# Reading a nanobody interface on a P-II nitrogen regulator

Our target is a P-II family nitrogen regulator from Levyella massiliensis: MFKKLTIVVNLGMADDIMDIVRAAGARGGTILHGRGTGAAYTEKLFGIAIEPEKEWIVILVPTAMADRVIAALEEAHDFESPGNGILFVEDVSDVRGVVVE

Our binder starts as this nanobody: QVQLQESGGGLVQAGGSLRLSCTVSGRTRGIFGLGWFRQAAGKGREFVAAMMWVTEKTYHTDSVKGRFTISKDSAKNTMYLQMNSLKPEDTAVYYCAHLLQRRGADSEERYDNWGQGTQVTVSS

Modelled complex:
Amino acid sequence: MFKKLTIVVNLGMADDIMDIVRAAGARGGTILHGRGTGAAYTEKLFGIAIEPEKEWIVILVPTAMADRVIAALEEAHDFESPGNGILFVEDVSDVRGVVVE
Amino acid sequence: QVQLQESGGGLVQAGGSLRLSCTVSGRTRGIFGLGWFRQAAGKGREFVAAMMWVTEKTYHTDSVKGRFTISKDSAKNTMYLQMNSLKPEDTAVYYCAHLLQRRGADSEERYDNWGQGTQVTVSS
């Protein structure tokens, strides 16, 4: 059984997040670039919307490891401050192609 | 908010040792890292050392490498700077601050929530 962890942070933070994840025992993840659009992040300057760049980190971890990875992330990153990022967790009902290492 | 308080400063003879403490209060979770800076009279603040809180990876400026060691006690929410083989050039007010990102960790712009500072004076 696996959990999918998705961590969305500001541009430039993904490597720092992956260091924390690896220190907690996880082996890897996929980094995607995206743009966050929310009330706290969207401003207009001269009629132009300003939207902060984000990095998306998607990690599959065994269910038994998930709490440790989440705890390490919460210890090292302030998800409570507005605009500083989000973490969410999903159950994986089925998976193919996972490399166990 | 993260609150930081330095302690352990004082007067010491050249060649001596001193251990500074930086105690975290207020918010004690979500701490990416902490760092030490110092400011000699009439000069800008300069980077001394930093530590990533969870991974415990450490970084030092060249002039203190081998003489200063950064460590922590997680149970006490305290970071330490062990300073050995002190020189008169190490005389400064030492500050701890909250590190926001590893890239640029030697730059003040990557830090917030600065402590009030503790004086270290190294006599000849």

The site is rich in acids. One helix of the target supplies Met13, Asp16, Asp19 and Ile20, with Gly12 just before it. Another supplies Glu74, Glu75 and Ala76, then runs into a loop carrying His77 and Asp78. The nanobody's CDR1 lies along the end of that second helix, CDR2 rests nearby, and CDR3 reaches the first. Numbering is sequential along each chain, with no antibody scheme.

Every structure here is predicted, and every verdict on binding is computed from those structures rather than measured. We compare each variant with the best design so far, which we call the reference.

## V54R

We begin in CDR2, where the binder's Val54 rests against the target's Glu75 and Ala76. With arginine there, computed binding goes down, and the nanobody has no reliable placement. A positive charge looks attractive beside a glutamate, but this spot may have room only for a compact side chain. We keep valine.

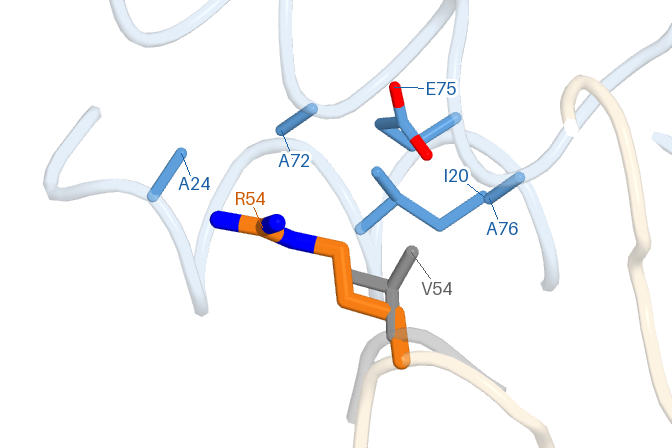
V54R near the target's Ile20, Ala24, Ala72, Glu75 and Ala76, with the old side chain gray, the new one orange and target residues blue. These views use one predicted model apiece and draw its polar contacts as dashes; a bond that most other predictions lack is treated as absent in the text.

## T55I/R102K

Thr55 in CDR2, which only grazes the target's Asp19, Ile20 and Ala23, becomes isoleucine. Arg102 in CDR3, whose backbone hydrogen-bonds to the target's Asp16, becomes lysine. This variant is expected to be a stronger binder, and it becomes the reference.

Ile55 now settles against Asp19 and Ile20, while Lys102 keeps the backbone bond and adds a salt bridge to Asp19. Better nonpolar packing and a new charge pair could each help, but since they arrive together, we cannot divide the credit.

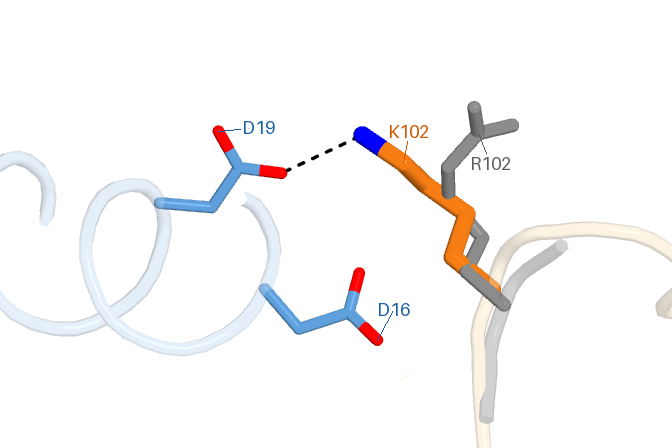
R102K beside the target's Asp16 and Asp19.

## R29T/Q101A

Here we shorten two binder side chains. Arg29 in CDR1 forms a salt bridge with the target's Glu74. Gln101 in CDR3 hydrogen-bonds to the target's backbone at Gly12 and leans on Met13. The predicted effect is negative, so neither change stays.

Thr29 hardly reaches Glu74 or Glu75, and Ala101 still meets Met13 but loses the hydrogen bond. Either missing polar contact could account for the decline.

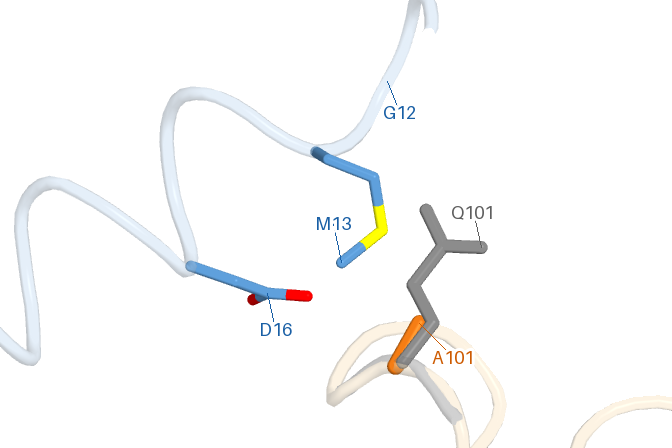
Q101A with the target's Gly12, Met13 and Asp16.

## K102F

Now take the binder's Lys102, with its backbone bond to Asp16 and its salt bridge to Asp19, and make it phenylalanine. The change is expected to reduce affinity, and lysine remains.

The backbone bond survives, but the bridge is gone. Elsewhere, the binder's Met52 gains contact with the target's Ile20, and its Lys57 and Arg103 pair with Asp19 and Asp16 respectively. These gains apparently do not make up for replacing a positive charge with a ring beside acidic residues.

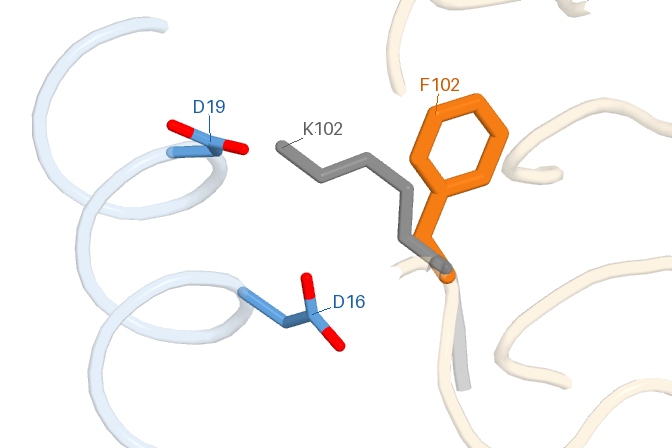
K102F next to the target's Asp16 and Asp19.

## R29K

Suppose the binder's Arg29, paired with the target's Glu74, becomes lysine. Computed binding is about the same, and the reference keeps arginine. Lys29 lies against the neighboring Glu75 and forms its salt bridge there. With adjacent glutamates on offer, either long, positive side chain seems to serve.

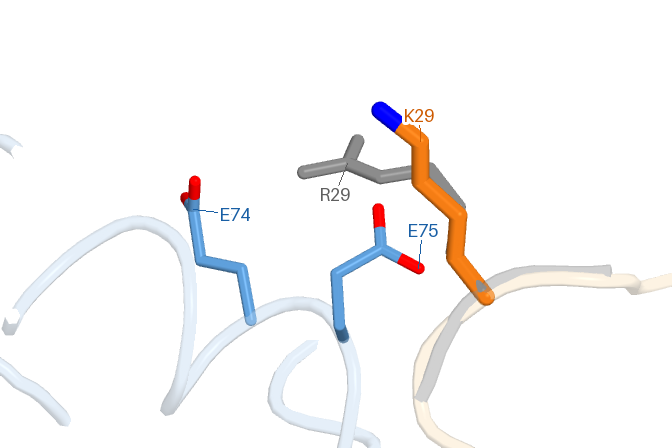
R29K alongside the target's Glu74 and Glu75.

## I31F/Q101S

Ile31 in CDR1, joined backbone to backbone with the target's Glu75, becomes phenylalanine. Gln101, the binder's link to Gly12 and Met13, becomes serine. Together they are predicted to impair binding severely, and we drop both.

No dependable pose emerges, so we have no new contacts to read. The ring might crowd CDR1, or serine might be too short to reach Gly12.

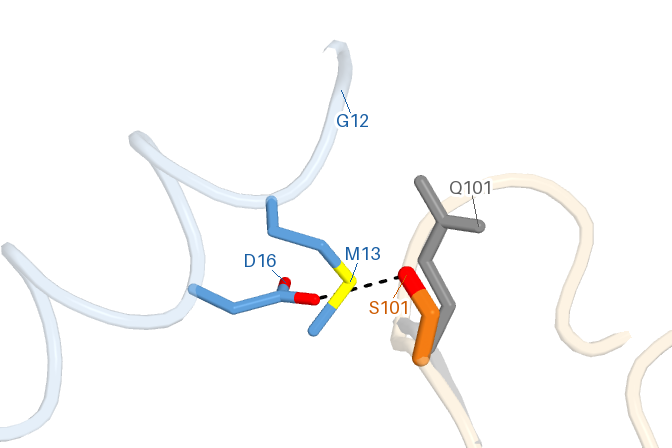
Q101S near the target's Gly12, Met13 and Asp16.

## G30A

Gly30 in CDR1 hydrogen-bonds through its backbone to the backbone of the target's Glu74 and Glu75. Alanine adds just a methyl group. The variant is expected to be a weaker binder, so glycine stays.

Ala30 sits against the target's His77 and Asp78 instead, without those hydrogen bonds. Its neighbors let go as well: the binder's Arg27 loses Asp78, and Arg29 loses Glu74. Probably the loop needs glycine's small size or backbone freedom to lie this close, and even a methyl shifts it.

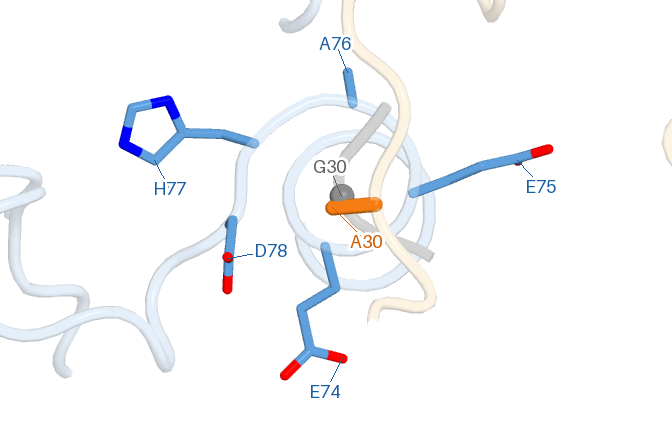
G30A with the target's stretch from Glu74 to Asp78.

## Q101F

We return to the binder's Gln101, which bonds to Gly12 and rests on Met13, and try phenylalanine. Computed binding goes down sharply, leaving the reference as it is.

You might expect a ring to suit methionine, yet Phe101 only brushes the target's Gly12, Met13 and Asp16. It cannot supply glutamine's side-chain hydrogen bond, and it seems unable to settle into the same space.

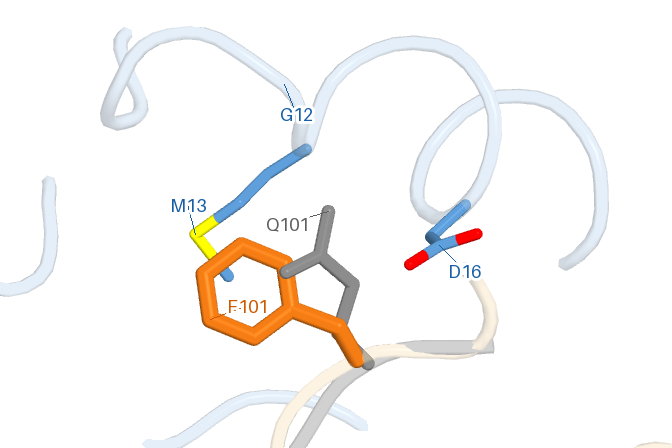
Q101F beside the target's Gly12, Met13 and Asp16.

## F32L

In the reference, Phe32 of CDR1 presses against the target's Asp16 and Ile20, and its backbone bonds to that of Ala76. We exchange it for leucine. This is predicted to improve binding, and the reference now carries F32L along with T55I/R102K.

Leu32 keeps the Asp16 contact and the Ala76 bond but no longer leans on Ile20, so the contacts alone do not explain the gain. Perhaps a smaller hydrophobic side chain fits more easily between the helices.

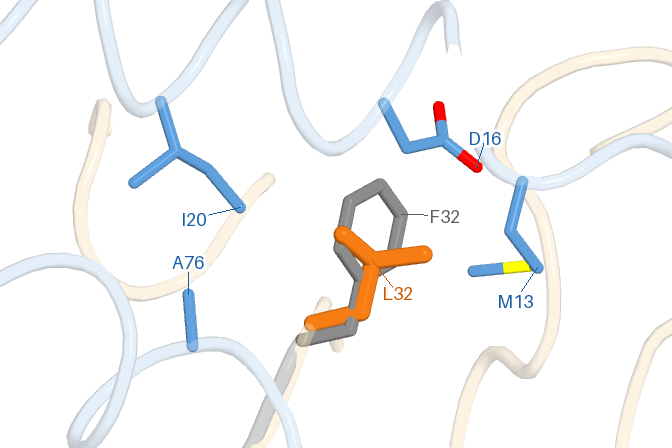
F32L among the target's Met13, Asp16, Ile20 and Ala76.

## I31N/Q101S

The binder's Ile31, with its backbone bond to Glu75, now becomes the polar asparagine. Serine again replaces Gln101 opposite the target's Gly12 and Met13. The predicted effect is strongly negative, and neither change is kept.

The nanobody cannot be placed with confidence. Because this variant shares Q101S with I31F/Q101S, serine could explain both results, and we cannot tell how much the Ile31 side chain matters.

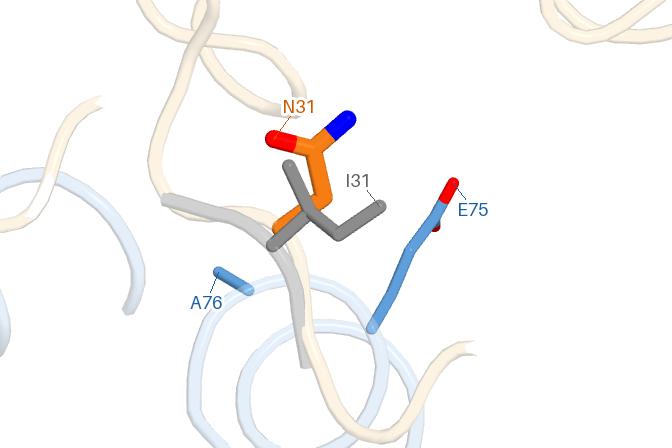
I31N next to the target's Glu75 and Ala76.

## R29Y

In the current reference, the binder's Arg29 forms salt bridges with both Glu74 and Glu75 and lies against the latter. Putting tyrosine there is expected to reduce affinity greatly, so arginine stays.

The pose is too uncertain to interpret, but compare the earlier lysine, which keeps the charge and leaves computed binding level. That contrast suggests the target's glutamates need a positive partner, though the ring's bulk may also matter.

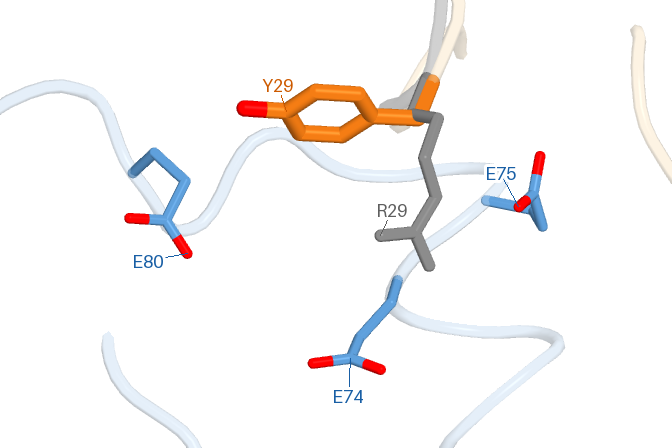
R29Y laid onto the reference's pose, with the target's Glu74, Glu75 and Glu80.

## G30K/Q101L

Lysine replaces the binder's Gly30, which holds the target's backbone at Glu74 and Glu75. Leucine replaces Gln101, the partner of the target's Gly12 and Met13. We get what is expected to be a far weaker binder, and we set it aside.

There is no trustworthy pose. Lysine may be too large for the glycine's place, whatever its charge, and leucine lacks the amide that bonds to Gly12. Either could be responsible.

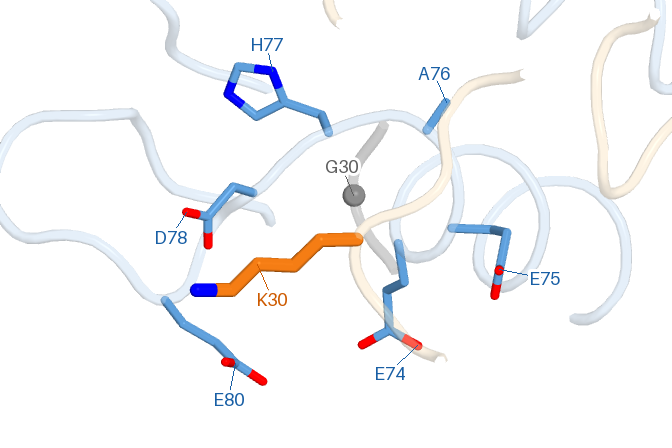
G30K with the target's Glu74 through Asp78, and Glu80.

## R27L

Early in CDR1, Arg27 lies against the target's Asp78 and forms a salt bridge with it. When leucine takes its place, computed binding goes down steeply, and we retain arginine.

The complex has no convincing arrangement. Leucine offers nonpolar surface but no charge, so a reasonable inference is that the salt bridge helps anchor this end of the loop.

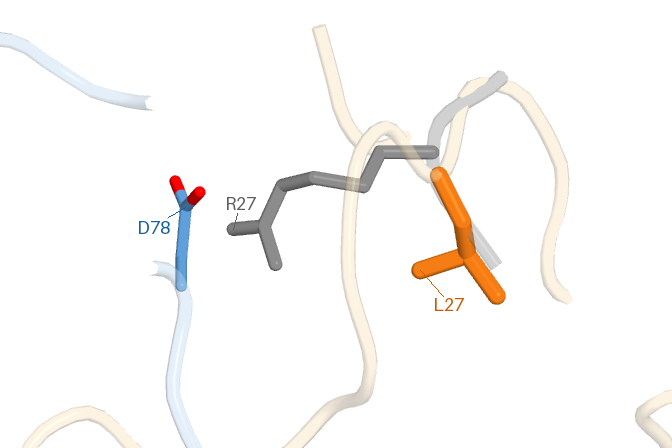
R27L laid onto the reference's pose, beside the target's Asp78.

## G30M/I31L

These changes are neighbors in CDR1. Gly30 bonds to the target's backbone at Glu74 and Glu75, and Ile31 does so at Glu75. Methionine and leucine in their places are predicted to impair binding greatly, and the reference stands.

With no secure pose, we reason from chemistry. Since even alanine disturbs position 30, methionine is a natural suspect, but we cannot separate it from I31L.

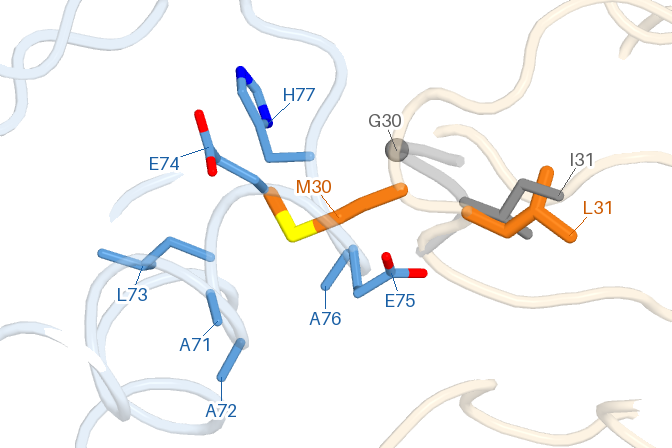
G30M/I31L laid onto the reference's pose, along the target's Ala71 through His77.

## R29Y/L100F

Tyrosine again replaces the binder's Arg29, the partner of Glu74 and Glu75. Alongside it, Leu100 in CDR3, which scarcely meets the target's Met13, grows to phenylalanine. The predicted effect is negative and large, so we carry neither forward.

The placement is again uncertain. R29Y alone already causes a large predicted loss, and all we learn about L100F is that it does not rescue it.

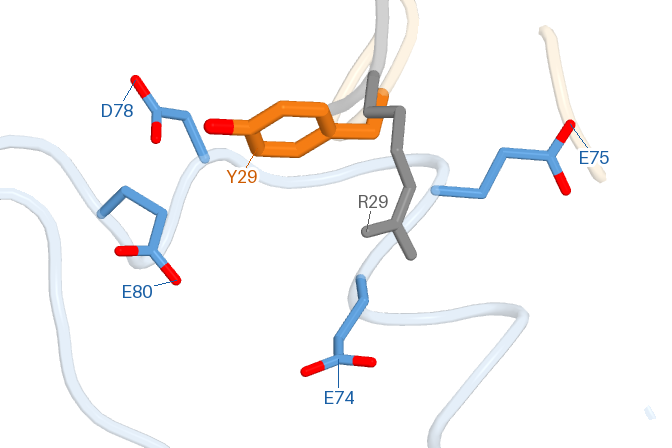
R29Y near the target's Glu74, Glu75, Asp78 and Glu80.

## G30M

Now methionine by itself replaces the binder's Gly30, at its backbone bonds to Glu74 and Glu75. This variant is expected to be a much weaker binder, and glycine remains.

No reliable pose results. G30M thus needs no help from I31L to upset the predicted complex, which fits the idea that this position has no room for a side chain.

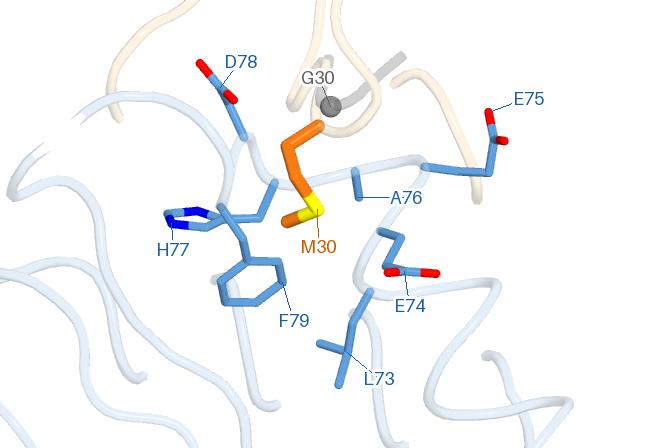
G30M laid onto the reference's pose, along the target's Leu73 through Phe79.

## What this target wants from a binder

The best design overall carries F32L/T55I/R102K: QVQLQESGGGLVQAGGSLRLSCTVSGRTRGILGLGWFRQAAGKGREFVAAMMWVIEKTYHTDSVKGRFTISKDSAKNTMYLQMNSLKPEDTAVYYCAHLLQKRGADSEERYDNWGQGTQVTVSS

It is expected to be a far stronger binder than the starting nanobody, although its predicted interface is only moderately confident.

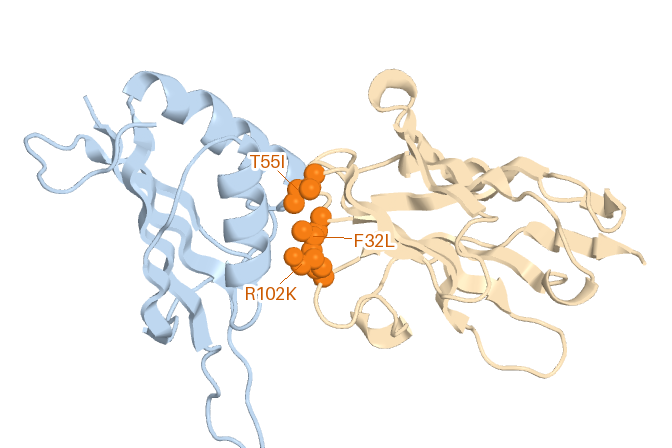
The whole final complex, with the target pale blue, the binder pale orange and the side chains changed by F32L/T55I/R102K as orange spheres.

The predictions favor a CDR1 whose backbone, at positions 30 to 32, hydrogen-bonds to the target's backbone from Glu74 to Ala76. Glycine at 30 appears central to that fit. Isoleucine is the cautious choice at 31, since it is never changed alone.

Around that core, they favor positive charges that meet particular target acids: Arg27 for Asp78, arginine or lysine at 29 for Glu74 and Glu75, and Lys102 for Asp19. They also favor glutamine at 101, which reaches the target's Gly12 backbone while resting on Met13. For packing, they prefer modest aliphatic side chains, namely the binder's Leu32, Val54 and Ile55, though the gain from Ile55 is seen only together with Lys102.

What they advise against is any side chain at 30, removing the charge at 27, and aromatic rings in place of the polar contacts at 29, 101 or 102. Arginine at 54 is disfavored too, so even on this acidic surface, a positive charge is predicted to help only where it fits.